Residue changes in a 65-residue minibinder against dihydrodipicolinate reductase

The target is dihydrodipicolinate reductase from Nitratireductor sp.

Target sequence: MWIIRVLTFWLLGTSSLMAAALSEPEMRTVLSGNSIISPDFGCVYYDPSGKSVSVIRSGEKFDGRWIIKDGLYYSNGQCGLTGCTLDGEWPSFTFNRTDGGYTQPVIVIKGNYCEKDGIVS

Starting binder sequence: SADEFIARLEEFVRNLDSGRSVRDLRREAQEIYIPILEQDLDPEQYERAQRAKQEAYDRLQRRAQ

Predicted structure:
Amino acid sequence: MWIIRVLTFWLLGTSSLMAAALSEPEMRTVLSGNSIISPDFGCVYYDPSGKSVSVIRSGEKFDGRWIIKDGLYYSNGQCGLTGCTLDGEWPSFTFNRTDGGYTQPVIVIKGNYCEKDGIVS
Amino acid sequence: SADEFIARLEEFVRNLDSGRSVRDLRREAQEIYIPILEQDLDPEQYERAQRAKQEAYDRLQRRAQ
């Protein structure tokens, strides 16, 4: 009788401890129209059209592309041939390449944070 | 078009044994591959693209070791 209670509590506990990779719609909601920042590279803005703008610490800008396909993120850079998952919870996420060779923590900011000063300032 | 980019990726793989660095080759491969993913692919196009991409990845990974 008590063994059933122990199994029930154990299953509930393990569910709350699992980190969840974002689904394709969740990943699109987090990234599309928003920006990521990291001390490792600076800032990237993800335009909903599939274009991206990267701004490095020197202020130099680079145009790129991004897409989510079959539940994986691809962009110019480390996730360009082998896709990455996005794990975590707003606003702190981690890109993990599916080959296990790349891990990148990022903070997500709503809107075009990388270029927000150009018009308002 | 999708077929044109897939053919470019297949040609890139055929010529991969150039003396170019792995970093430069990886950059070129992804510049060809990402536009393919942006297209609506039929199953045959998807399989061609995945085969070429996987071959490019595997060979670049081996050269990086």

All complexes here are computed models, and every effect on binding is judged from those models and the scores of their interfaces, not from measurement.

1. The first round makes the substitution p.Pro35Ser in helix 2 of the binder. In the parent, Pro35 has no steady contact with the target. Predicted affinity increases greatly, and the variant becomes the new parent. Ser35 now hydrogen-bonds to target Arg65. Nearby, the side chain of binder Arg27 gains a hydrogen bond to the backbone of target Asp63, and the backbone of binder Glu31 gains one to Arg65. A likely reason is that serine offers a polar group where proline has none.

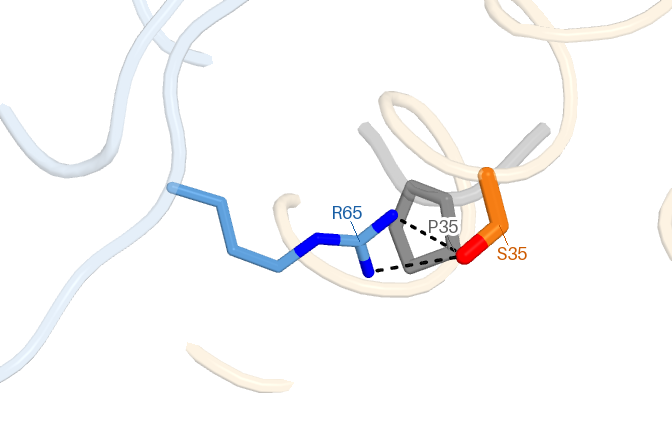
Close-up of p.Pro35Ser, with the old side chain in gray, the new one in orange and target residue Arg65 in blue. Only one of the repeated predictions is pictured each time, with dashes for its possible hydrogen bonds; the text counts only contacts that most of the models share.

2. This round makes the substitution p.Glu38Arg, near the end of helix 2. Glu38 forms a salt bridge with target Arg65 and rests against Ile67. The variant ranks far lower, so the parent stays. Arg38 still lies against Ile67 and hydrogen-bonds to the backbone of Gly50 and Trp66, but it sits close to Arg65. Repulsion between two positive charges probably outweighs the new bonds.

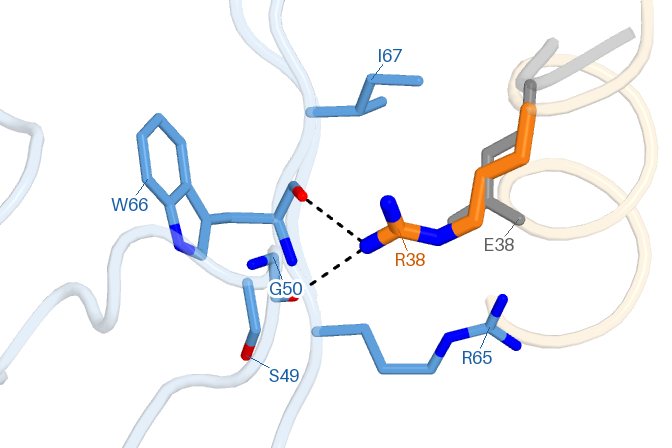
Close-up of p.Glu38Arg with target residues Ser49, Gly50, Arg65, Trp66 and Ile67.

3. Two substitutions are made together: p.Glu38Leu in helix 2 and p.Tyr57Phe in helix 3. Glu38 has its salt bridge with target Arg65 and its contact with Ile67, while Tyr57 lies against Leu81. Predicted affinity decreases greatly, and the parent is kept. The model gives no reliable placement for either new side chain. Leucine cannot pair with the charge of Arg65, which may contribute, but the two changes cannot be separated.

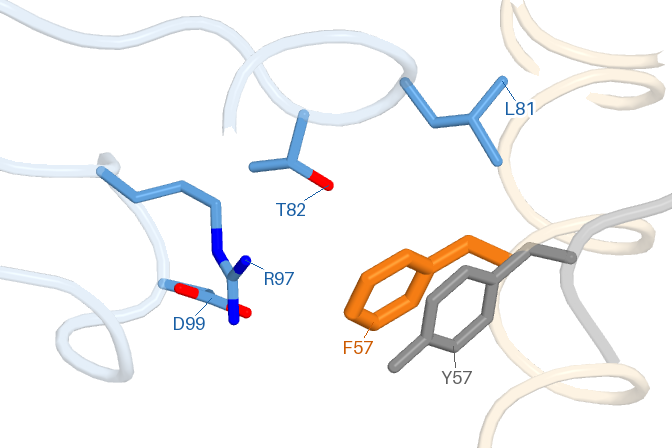
Close-up of p.Tyr57Phe with target residues Leu81, Thr82, Arg97 and Asp99.

4. Here the substitutions are p.Arg26Ala in helix 2 and p.Lys53Ala in helix 3. Arg26 has no steady target contact. Lys53 lies against target Leu81, and its side chain hydrogen-bonds to that residue's backbone. The double variant ranks far lower than the parent, which remains in place. Its binding pose is too uncertain to read contacts from. Alanine is too short and nonpolar to replace what Lys53 does, a plausible cause that this pair does not isolate.

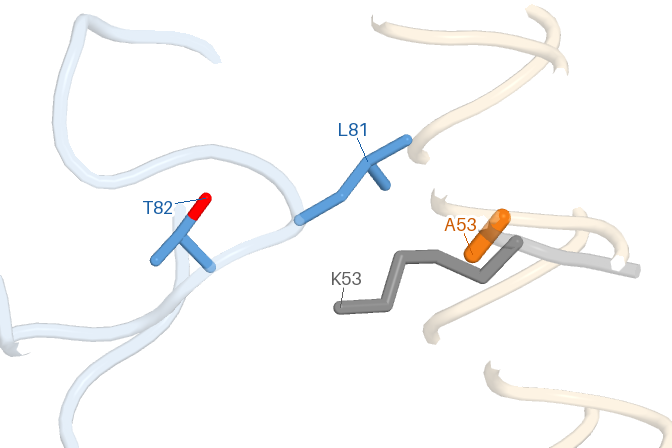
Close-up of p.Lys53Ala with target residues Leu81 and Thr82.

5. The next pair is p.Glu31Lys and p.Ser35Tyr, both in helix 2. Glu31 forms a salt bridge with target Arg65, a backbone hydrogen bond to the same residue and a hydrogen bond to Asn76. Ser35 hydrogen-bonds to Arg65. A large decrease in predicted affinity follows, and the parent is unchanged. Lys31 keeps only a marginal contact with Asn76, and Tyr35 lies against Arg65. The backbone of binder Arg27 gains a hydrogen bond to Asn76. A positive lysine is probably a poor neighbour for Arg65, though the share of each substitution is unknown.

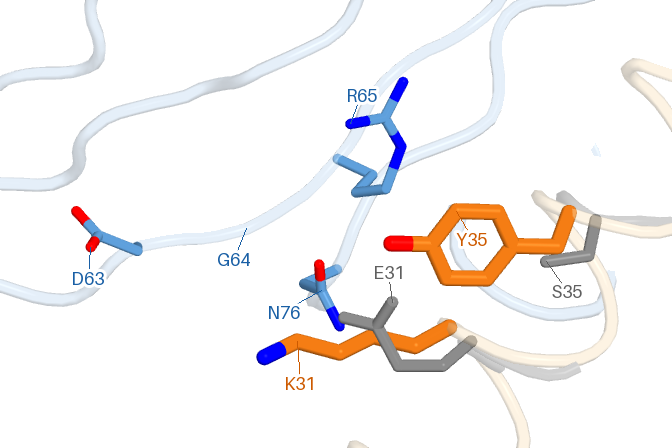
Close-up of p.Glu31Lys and p.Ser35Tyr with target residues Asp63, Gly64, Arg65 and Asn76.

6. This round tests p.Arg27Lys in helix 2. The side chain of Arg27 hydrogen-bonds to the backbone of target Asp63. The variant ranks lower, and the parent stays. Lys27 makes no steady contact with the target. The likely cost is a lost hydrogen bond with nothing in its place, even though the positive charge is kept.

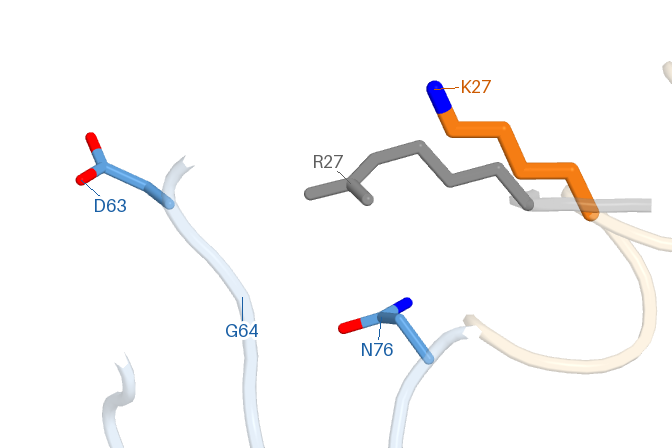
Close-up of p.Arg27Lys with target residues Asp63, Gly64 and Asn76.

7. The substitutions are p.Ser35Asn in helix 2 and p.Lys53Tyr in helix 3. Ser35 hydrogen-bonds to target Arg65; Lys53 lies against Leu81 and bonds to its backbone. Predicted affinity decreases greatly, so the parent carries on. No dependable pose emerges, and neither change can be blamed alone. One possibility is that the bulkier, uncharged tyrosine fits poorly beside Leu81.

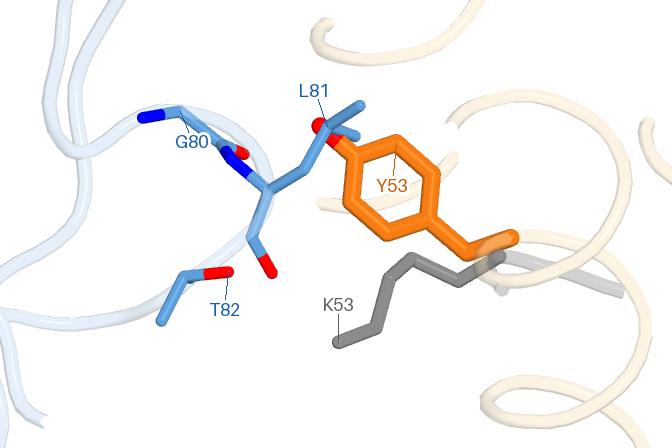
Close-up of p.Lys53Tyr, laid onto the earlier design's pose, with target residues Gly80, Leu81 and Thr82.

8. Two helix 2 neighbours change together: p.Gln30Ile and p.Glu31Phe. The side chain of Gln30 hydrogen-bonds to the backbone of target Gly77 and rests against Gly80 and Leu81. Glu31 has its salt bridge and backbone hydrogen bond with Arg65, plus a hydrogen bond to Asn76. Predicted affinity is about the same, and the parent is retained. Ile30 still covers Gly80 and Leu81, and Phe31 keeps the backbone bond while lying against Arg65. Elsewhere, binder Arg27 loses its bond to Asp63 and Leu37 its contact with Lys69. Nonpolar contact may offset the lost polar bonds.

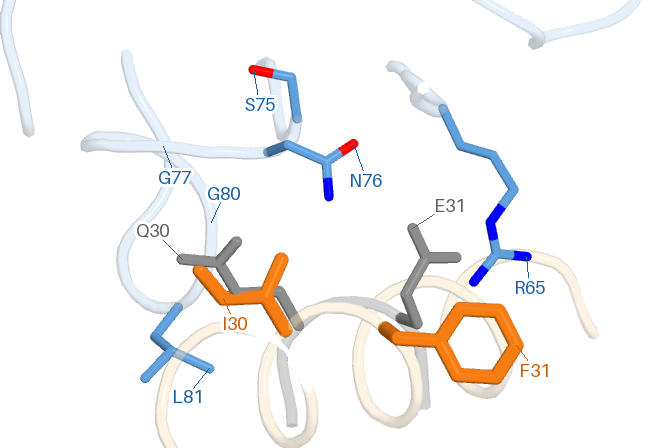
Close-up of p.Gln30Ile and p.Glu31Phe with target residues Arg65, Ser75, Asn76, Gly77, Gly80 and Leu81.

9. The substitution is p.Gln30Tyr. As before, Gln30 hydrogen-bonds to the backbone of target Gly77 and touches Gly80 and Leu81. The variant ranks far lower, leaving the parent as it was. Yet Tyr30 keeps all those contacts and adds contact with Asn76 and Gly77. The contacts therefore do not explain the result; the bulk of the ring may be hard to accommodate.

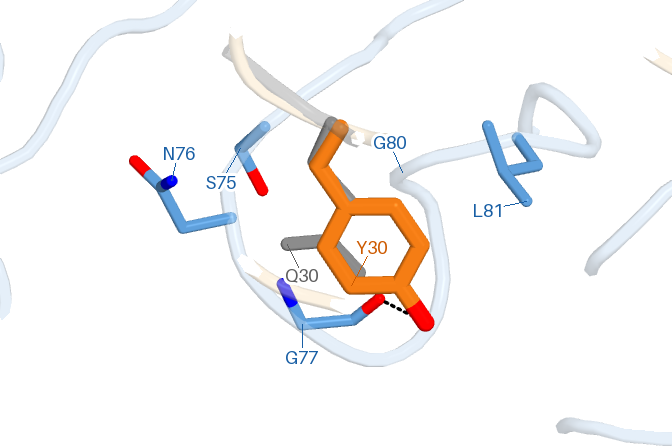
Close-up of p.Gln30Tyr with target residues Ser75, Asn76, Gly77, Gly80 and Leu81.

10. This round pairs p.Glu31Asn in helix 2 with p.Gln61Glu in helix 3. Glu31 has a salt bridge and a backbone hydrogen bond with target Arg65 and a hydrogen bond to Asn76. Gln61 has no steady target contact. Predicted affinity increases, and the double variant becomes the parent. Asn31 gives up the salt bridge but keeps both hydrogen bonds, binder Gln30 gains one to Asn76, and Glu61 still touches nothing steadily. Asparagine's polar side chain plausibly suits Asn76, but the gain cannot be assigned to either substitution.

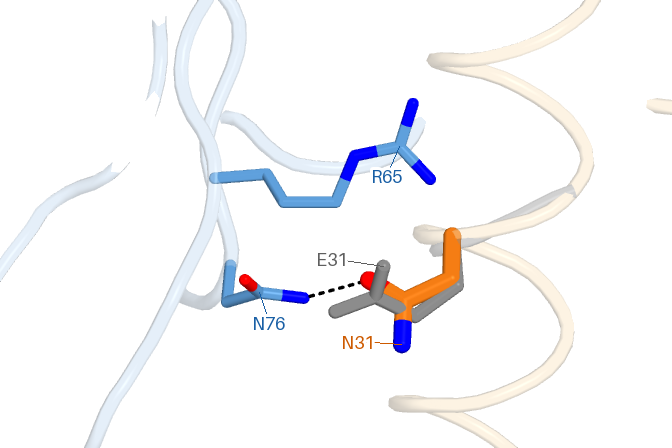
Close-up of p.Glu31Asn with target residues Arg65 and Asn76.

11. The substitution is p.Gln30Ser. Gln30 now hydrogen-bonds to target Asn76 and to the backbone of Gly77, and lies against Asn76, Gly80 and Leu81. The variant ranks level with the parent, which is kept. Ser30 holds the Asn76 bond and touches Gly80. Binder Ala29 gains contact with Leu81, Ile34 with Tyr74, and Tyr57 a hydrogen bond to Arg97; Glu38 loses contact with Ile67, and Gln39 its backbone bond to Lys69. The small serine reaches less, and the neighbours' gains may compensate.

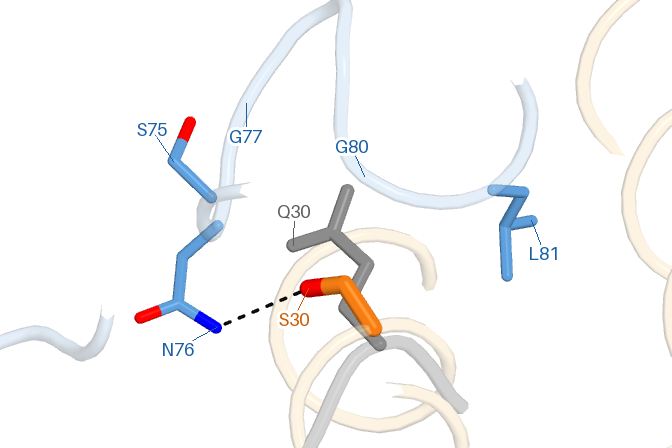
Close-up of p.Gln30Ser with target residues Ser75, Asn76, Gly77, Gly80 and Leu81.

12. Helix 2 receives p.Ile34Glu. Ile34 nestles against target Arg65, Ile67 and Ser75. Predicted affinity decreases greatly, and the parent stays. The model no longer settles on a trustworthy pose. A charged side chain is probably a poor match for Ile67, and the nearby Arg65 evidently does not make up for it.

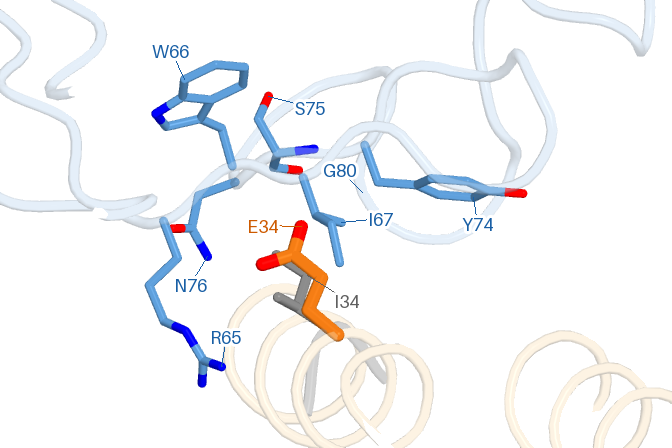
Close-up of p.Ile34Glu, laid onto the earlier design's pose, with target residues Arg65, Trp66, Ile67, Tyr74, Ser75, Asn76 and Gly80.

13. The substitution p.Ser18Arg falls in a loop of the binder. Ser18 has no steady contact with the target. Predicted affinity is essentially unchanged, and the parent is retained. Arg18 makes no steady contact either, which probably explains the neutral result.

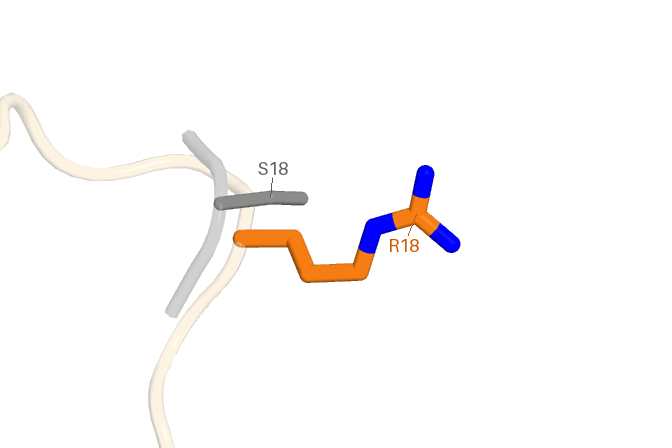
Close-up of p.Ser18Arg, with no target residue close enough to be drawn.

14. Position 27 changes again, with p.Arg27Phe. The side chain of Arg27 hydrogen-bonds to the backbone of target Asp63. The variant ranks about equal to the parent, which is not replaced. Phe27 loses that bond but lies against Asn76. Contact through the large ring may make up for the missing bond, something Lys27 could not offer.

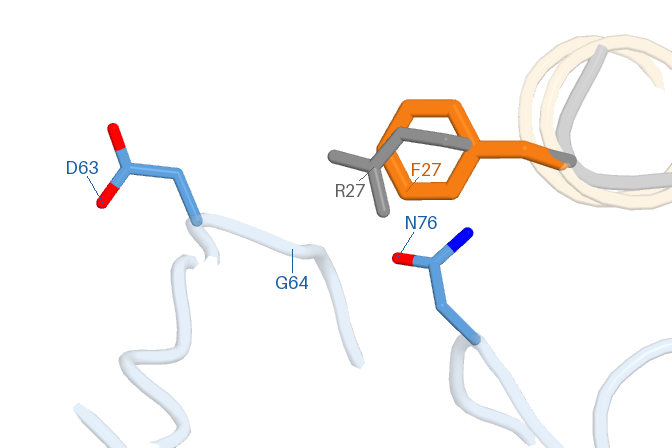
Close-up of p.Arg27Phe with target residues Asp63, Gly64 and Asn76.

15. The substitution p.Glu38Arg is repeated, now with Asn31 in the parent. Glu38 still forms its salt bridge with target Arg65 and touches Ile67. The variant ranks far lower, and the parent stands. Arg38 bonds to the backbone of Gly50 and keeps Ile67, while binder Ile34 gains contact with Tyr74. As before, the likely problem is like charge beside Arg65.

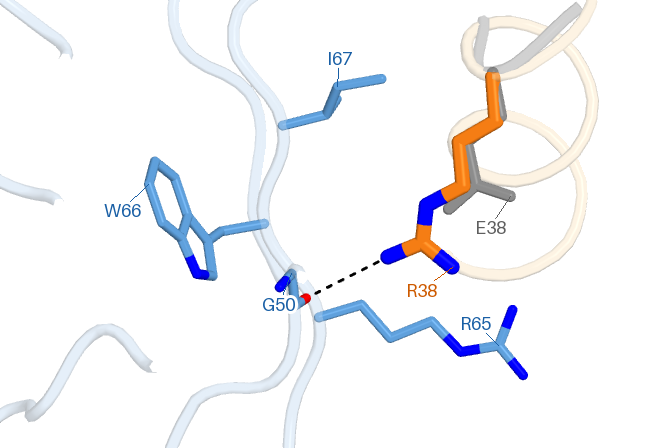
Close-up of p.Glu38Arg with target residues Gly50, Arg65, Trp66 and Ile67.

16. This round makes p.Ile34Leu. Ile34 contacts target Arg65, Ile67 and Ser75. There is a large decrease in predicted affinity, and the parent is unchanged. Leu34 keeps Arg65 and Ser75 but exchanges Ile67 for Tyr74, and binder Gln30 loses its bond and contact with Asn76. The two side chains are equally greasy, so the difference in shape is the likely cause.

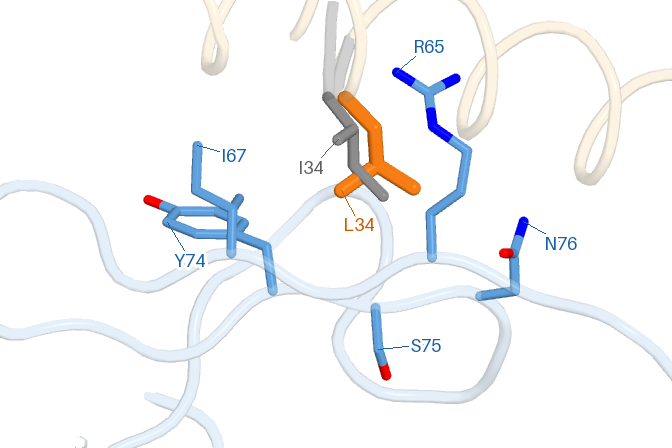
Close-up of p.Ile34Leu with target residues Arg65, Ile67, Tyr74, Ser75 and Asn76.

17. The substitution is p.Gln30Phe. Gln30 hydrogen-bonds to target Asn76 and the backbone of Gly77, and touches Asn76, Gly80 and Leu81. The variant ranks far lower, so the parent remains. Phe30 spreads over Arg65, Tyr74, Ser75, Asn76 and Gly80. Binder Ala29 gains Leu81, Ile34 trades Ser75 for Trp66, and Tyr57 gains a hydrogen bond to Asp99, but Asn31 loses its bonds to Arg65 and Asn76. The large ring probably disturbs its neighbours.

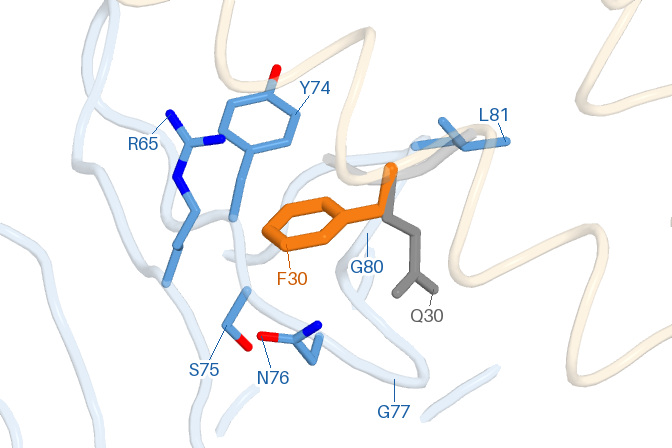
Close-up of p.Gln30Phe with target residues Arg65, Tyr74, Ser75, Asn76, Gly77, Gly80 and Leu81.

18. Two helix 2 substitutions are combined: p.Arg27Asn and p.Glu38Arg. Arg27 bonds to the backbone of target Asp63; Glu38 pairs with Arg65 and touches Ile67. Predicted affinity decreases, and the parent is kept. Asn27 hydrogen-bonds to Asn76, and Arg38 bonds to the backbone of Gly50 while keeping Ile67. Binder Ile34 gains Tyr74, but Gln30 loses its bond to Asn76. Arg38 again places like charge near Arg65, a probable cost; the effect of Asn27 is not isolated.

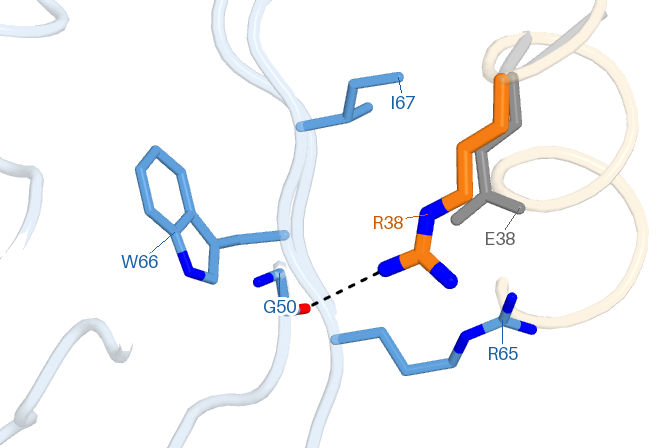
Close-up of p.Glu38Arg with target residues Gly50, Arg65, Trp66 and Ile67.

The best design is therefore the parent from round 10, which carries p.Pro35Ser, p.Glu31Asn and p.Gln61Glu and ranks far higher than the starting design.

Final binder sequence: SADEFIARLEEFVRNLDSGRSVRDLRREAQNIYISILEQDLDPEQYERAQRAKQEAYDRLERRAQ

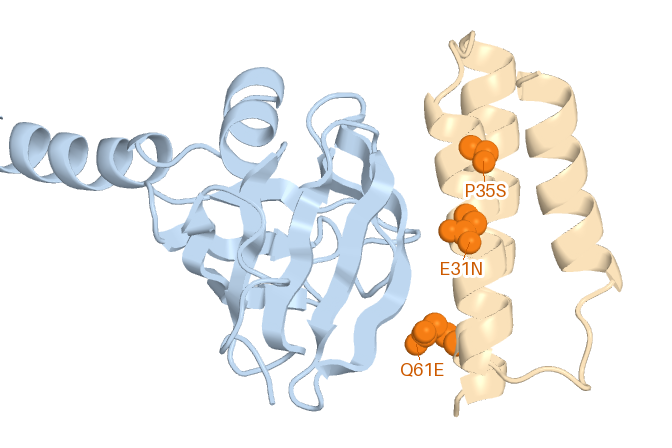
The whole final complex, with the target in pale blue, the binder in pale orange and the side chains that differ from the start as orange spheres.

The predictions favor a binder whose helix 2 meets target Arg65 with acidic and polar groups. Position 38 should stay glutamate: arginine alone ranks far lower in two different parents. Position 35 gains greatly from serine in place of proline; asparagine and tyrosine appear only in losing pairs, so their own effects are open. Position 34 calls for isoleucine, since both glutamate and leucine cost a great deal.

Position 30, facing Asn76 to Leu81, favors a side chain without an aromatic ring. Glutamine serves well, serine holds level, and isoleucine is tolerated alongside Phe31, whereas tyrosine and phenylalanine are best avoided. At position 31, asparagine belongs to the best design, though its gain is shared with Glu61; the salt bridge of Glu31 appears dispensable. Position 27 accepts arginine or phenylalanine, but not lysine.

In helix 3, keeping Lys53 and Tyr57 against Leu81 is the cautious choice, because every change there comes within a losing pair. Binder Tyr33 and Leu37 also touch the target, against Tyr74 and its surroundings, but remain untested. Position 18, away from the interface, looks free to vary.